The target is bS6, a protein of the small ribosomal subunit of Mycobacterium tuberculosis. Its site is a face of beta strands and an adjoining loop, where aromatic and aliphatic side chains lie among charged ones.

Target sequence: MRPYEIMVILDPTLDERTVAPSLETFLNVVRKDGGKVEKVDIWGKRRLAYEIAKHAEGIYVVIDVKAAPATVSELDRQLSLNESVLRTKVMRTDKH

Starting antibody Fv: VH: QITLKESGPTLVKPTQTLTLTCTFSGFSLSTSGVDVSWIRQPPGKALEWLASIFRDDRKSYNPSLKSRLTVTKDTSKNQVVLTMTNMDPVDTATYYCARMEYGRFKYWGQGTLVTVSS VL: DIQMTQSPSSLSTSVGDRVTITCRASQDVTFELAWYQQKPGKAPKLLIYDADTLQSGVASRFSGSGSGTDFTFTISSLQPEDVATYFCQQYFDNPFTFGQGTKLEIK

Numbering runs sequentially along each chain. The target's strands supply M7, W43, R46, Y60, V62, R87, K89 and M91, and its loop supplies A49, Y50, E51 and I52. All structures and binding outcomes here are computed, and none has been measured.

## Variant 1

What does light-chain D93N, which removes a negative charge from CDR-L3, do?

Result: Predicted affinity increases, and this variant becomes the baseline. The aspartate's salt bridge with target R46 gives way to a hydrogen bond, so a neutral partner appears sufficient there. Elsewhere, heavy-chain F54 gains contact with target Y50, and heavy-chain R58 is no longer near the like charge of target R47. Either shift may contribute.

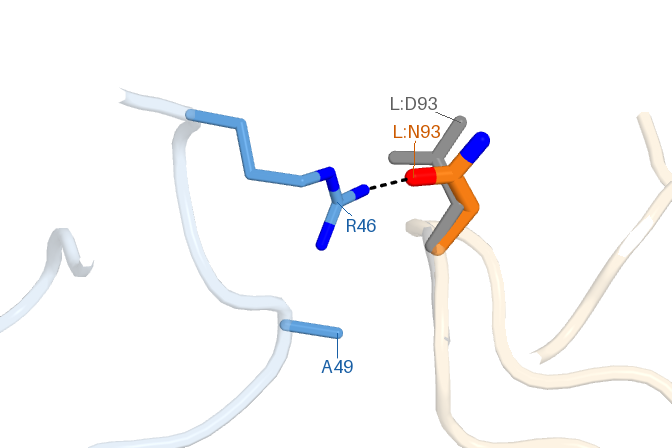
Light-chain D93N near target R46 and A49, with the old side chain gray, the new one orange and target residues blue. These views use one predicted model apiece and draw its polar contacts as dashes; a bond that most other predictions lack is treated as absent in the text.

## Variant 2

What follows when light-chain F92Y adds a hydroxyl to a CDR-L3 ring?

Result: A large predicted loss. The phenylalanine lies against target W43, R46 and Y60, whereas the tyrosine variant cannot be placed reliably. The hydroxyl may lack room or a polar partner in this patch.

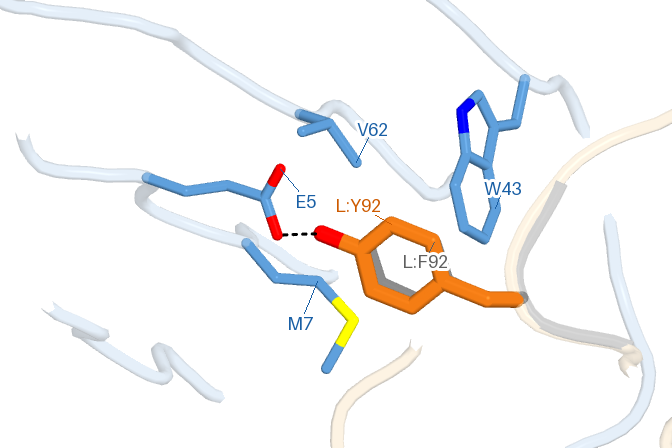
Light-chain F92Y, with the old binder laid onto the new pose, beside target E5, M7, W43 and V62.

## Variant 3

How does heavy-chain F54Y + light-chain F92Q fare?

Result: Predicted binding is greatly reduced. In the baseline, heavy-chain F54 meets target Y50 and E51, while light-chain F92 covers the patch around target W43. With both edited, no dependable binding geometry emerges. Losing the light-chain ring is a plausible cause, but this pair does not separate the effects.

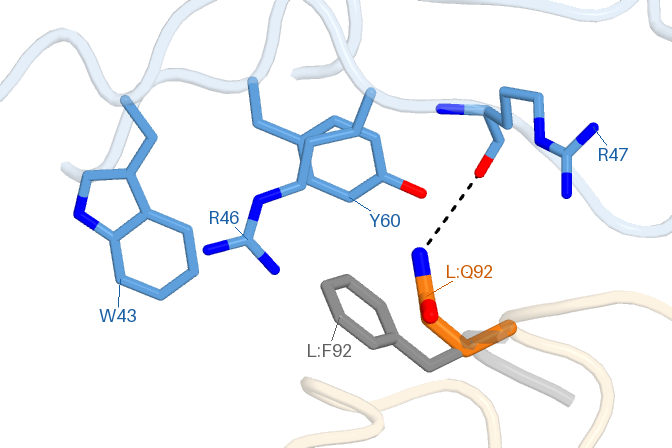
Light-chain F92Q with target W43, R46, R47 and Y60.

## Variant 4

Does neutralizing a CDR-H2 aspartate through heavy-chain D57N matter?

Result: Predicted affinity decreases. Neither side chain touches the target consistently, so direct contacts do not explain the loss. The effect may be indirect, since packing slips elsewhere, including that of heavy-chain F54 against target Y50.

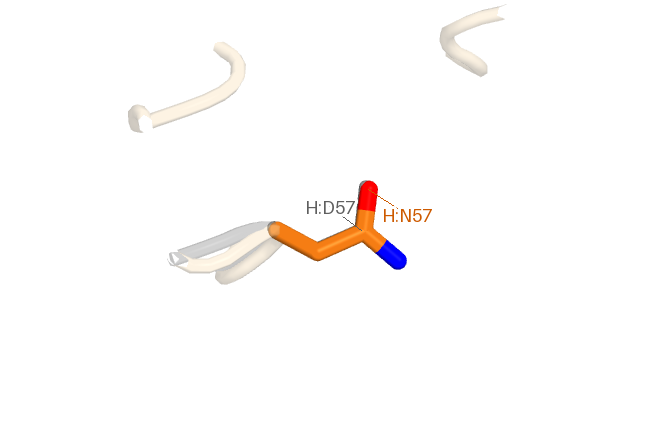
Heavy-chain D57N, with no target residue close enough to draw.

## Variant 5

What happens when heavy-chain Y102F takes a hydroxyl out of CDR-H3?

Result: There is a slight predicted loss. Both rings rest against target Y50 and I52, which suggests that the ring does most of the work. The hydroxyl has no evident partner to account for the small difference.

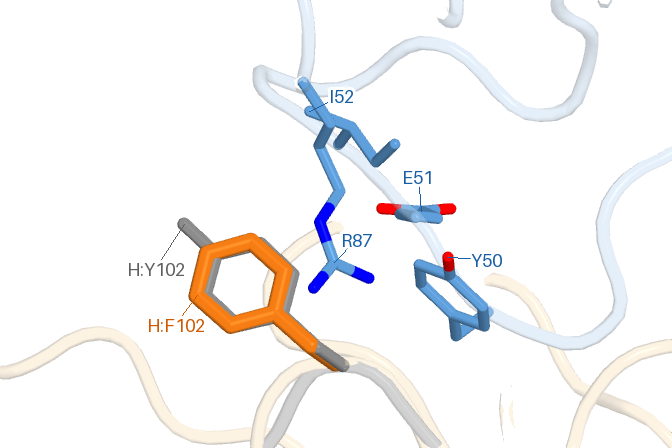
Heavy-chain Y102F beside target Y50, E51, I52 and R87.

## Variant 6

What comes of exchanging two acids for aromatics in light-chain D28F + D50Y?

Result: Predicted affinity decreases sharply. Light-chain D28 in CDR-L1 touches target W43, and D50 in CDR-L2 forms a salt bridge with target R87 and a backbone hydrogen bond to target K89. The edited antibody has no convincing placement. Replacing an acid with a bulky ring beside two basic residues could be costly, though neither edit is tested alone.

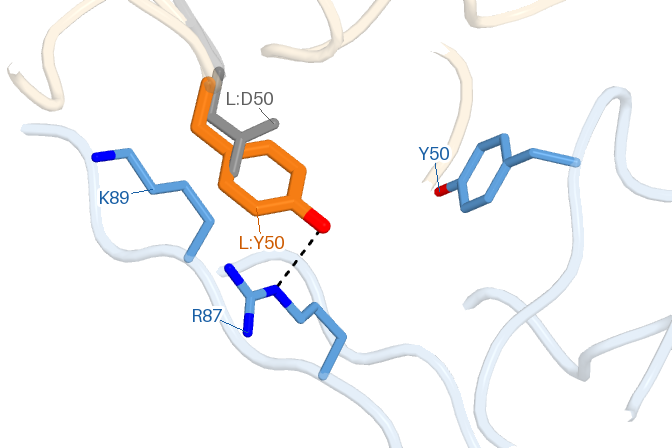
Light-chain D50Y with target Y50, R87 and K89.

## Variant 7

How does the CDR-H2 pair heavy-chain F54Y + R58H compare with the baseline?

Result: Predicted binding is reduced. The tyrosine hydrogen-bonds to the backbone of target A49 but gives up contact with target Y50. The histidine hydrogen-bonds to target R47, while the arginine's salt bridge with target E51 disappears. The new bonds apparently do not repay what is lost.

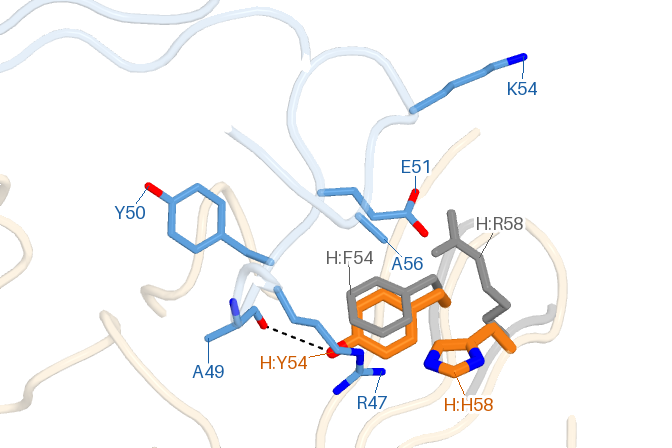
Heavy-chain F54Y + R58H near target R47, A49, Y50 and E51.

## Variant 8

What is the effect of light-chain T30L in CDR-L1?

Result: A slight predicted gain, so T30L joins D93N in the baseline. Leucine touches the same target residues as threonine: M7, W43 and Y60. A larger, wholly nonpolar side chain probably suits this hydrophobic surface better, even though light-chain S67 loses a hydrogen bond to target E5.

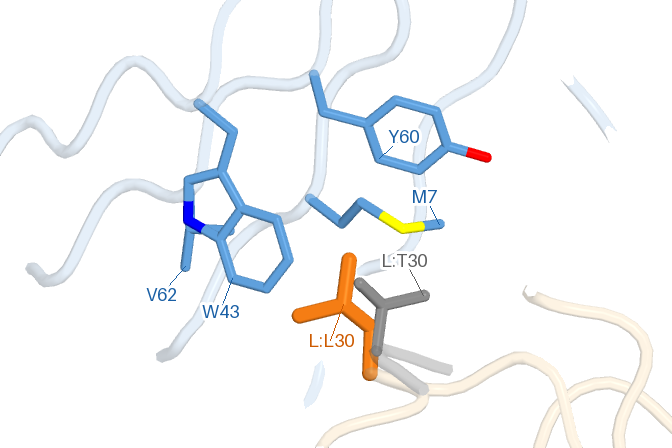
Light-chain T30L among target M7, W43, Y60 and V62.

## Variant 9

What does light-chain Y91M, which swaps a CDR-L3 ring for a flexible chain, bring?

Result: Predicted affinity decreases. Methionine still contacts target Y50, but light-chain E32 loses its hydrogen bond to target Y60. With the neighboring residues unchanged, methionine may support this region less well than tyrosine does.

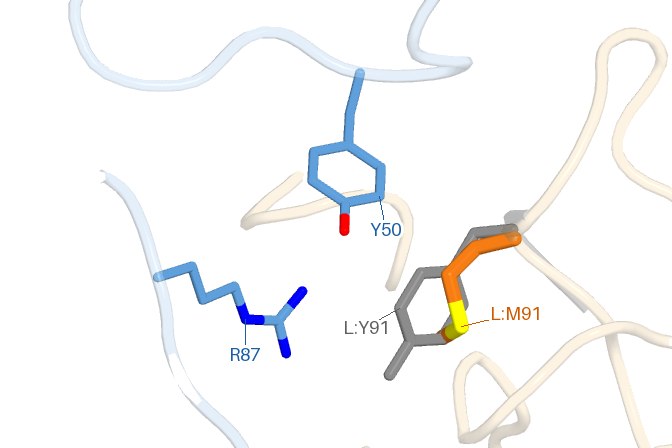
Light-chain Y91M beside target Y50 and R87.

## Variant 10

How does the design respond to an acid in CDR-L3, introduced by light-chain F92D?

Result: The predicted loss is large. The ring that spans target W43, R46 and Y60 is gone, and the model of the complex becomes uncertain. Aspartate could in principle pair with the arginine, but a small charged group is probably a poor substitute against two aromatics.

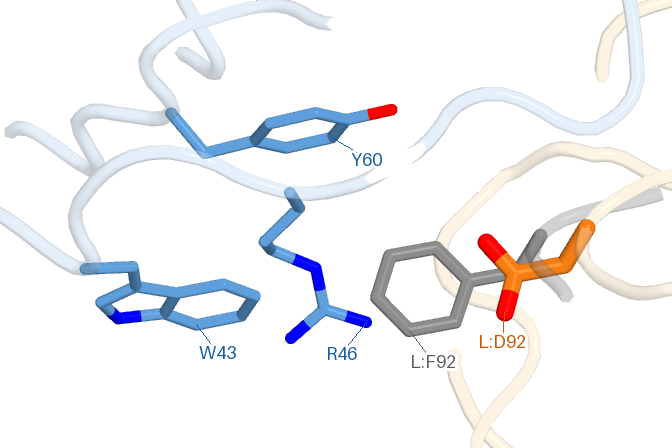
Light-chain F92D with target W43, R46 and Y60.

## Variant 11

What does the added bulk of light-chain A51F do in CDR-L2?

Result: Predicted binding is essentially unchanged, and the edit is not kept. Alanine only grazes target M91, whereas phenylalanine lies against both target K89 and M91. That extra packing may be offset as light-chain D50 loses its backbone hydrogen bond to target K89 and light-chain D28 leaves target W43.

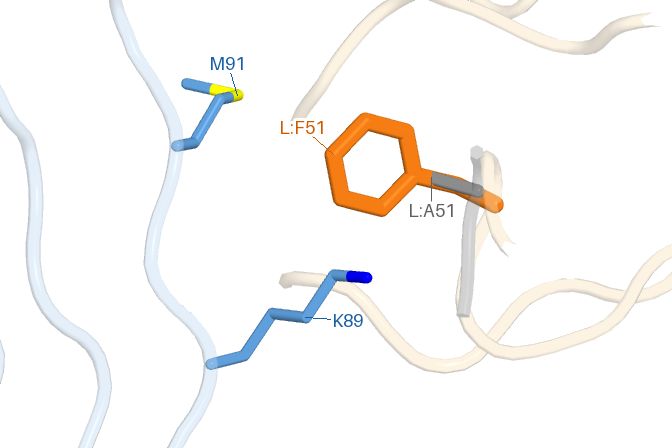
Light-chain A51F near target K89 and M91.

## Variant 12

How does heavy-chain F54Y fare alone?

Result: Predicted binding is reduced. The ring keeps its contacts with target Y50 and E51 and adds a hydrogen bond to the backbone of target A49. Other contacts shift, however, and light-chain E32 loses its hydrogen bond to target Y60. Accommodating the hydroxyl may cost more than its bond returns.

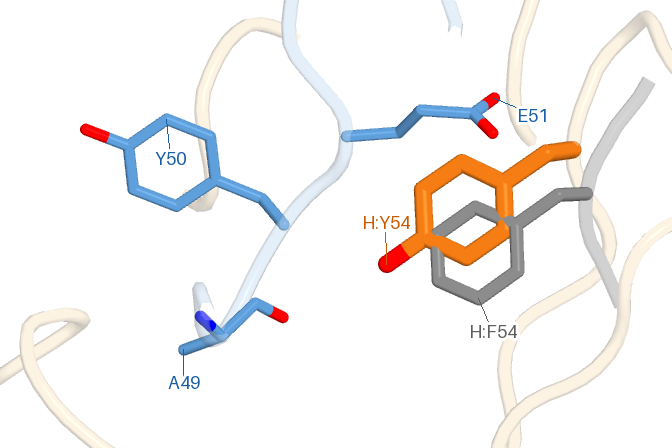
Heavy-chain F54Y with target A49, Y50 and E51.

## Variant 13

What follows from the branched side chain of light-chain Y91I?

Result: Predicted affinity decreases steeply. Tyrosine rests on target Y50, but isoleucine yields no trustworthy arrangement of the complex. Because methionine retains that contact without a ring, isoleucine's branching near the backbone may be the difficulty.

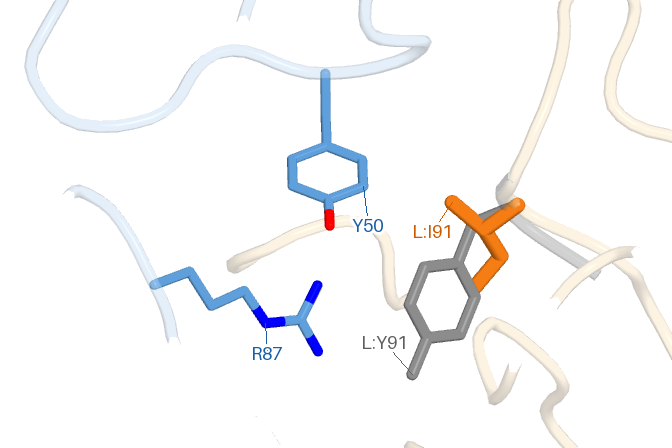
Light-chain Y91I beside target Y50 and R87.

## Variant 14

What does the CDR-L3 pair light-chain Y91M + F96I do?

Result: A large predicted gain, and both edits enter the baseline. Methionine maintains contact with target Y50, while isoleucine only brushes target A49, where phenylalanine packed. Heavy-chain M100 now reaches target Y50, and light-chain N94 settles against target A49. Since Y91M alone is a predicted loss, the smaller residue at light-chain position 96 may let its neighbors fit more closely around the target loop. F96I is not tested alone, so its own share is unknown.

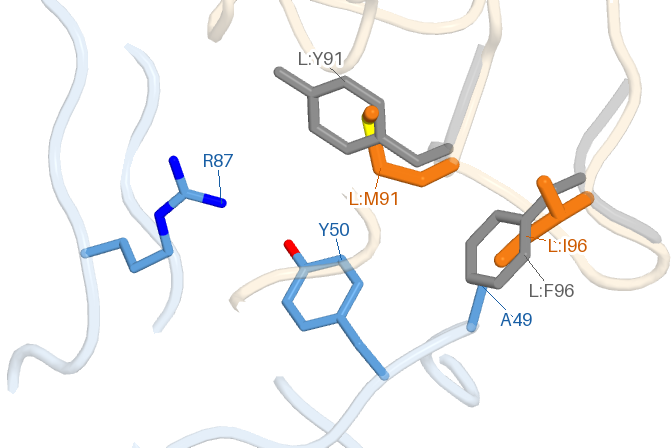
Light-chain Y91M + F96I with target A49, Y50 and R87.

## The final design

The best design overall is variant 14, which carries light-chain T30L + Y91M + D93N + F96I. Its predicted binding is greatly improved over the start, and its interface is modelled with confidence.

Final sequences: VH: QITLKESGPTLVKPTQTLTLTCTFSGFSLSTSGVDVSWIRQPPGKALEWLASIFRDDRKSYNPSLKSRLTVTKDTSKNQVVLTMTNMDPVDTATYYCARMEYGRFKYWGQGTLVTVSS VL: DIQMTQSPSSLSTSVGDRVTITCRASQDVLFELAWYQQKPGKAPKLLIYDADTLQSGVASRFSGSGSGTDFTFTISSLQPEDVATYFCQQMFNNPITFGQGTKLEIK

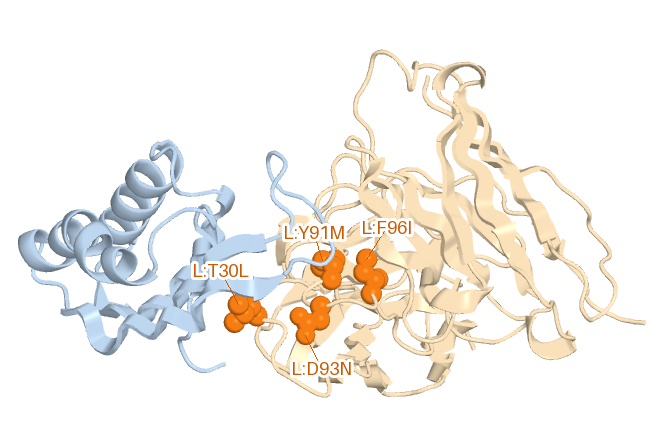
The whole final complex, with the target pale blue, the binder pale orange and side chains that differ from the start as orange spheres.

On the strands, the predictions favor nonpolar cover for target W43 and Y60. That means phenylalanine at light-chain position 92 and, by a smaller margin, leucine at position 30, which also reaches target M7 and V62. The basic target residues R87 and K89 pair with the acids of light-chain E32, D50 and D52, while light-chain F31 packs alongside.

At the loop, the favored design surrounds target Y50 with heavy-chain F54, M100 and Y102 and light-chain M91, the last favored only in company with light-chain I96. Heavy-chain R58 supplies a positive charge for target E51, and nearby light-chain N93 offers a neutral hydrogen bond to target R46.

The predictions argue against polar or charged replacements for light-chain F92, isoleucine at light-chain position 91, a hydroxyl on heavy-chain F54 and asparagine in place of heavy-chain D57. Paired edits also suggest caution about removing the salt bridges of light-chain D50 and heavy-chain R58. An added contact is not reliably a predicted gain when existing ones are lost with it.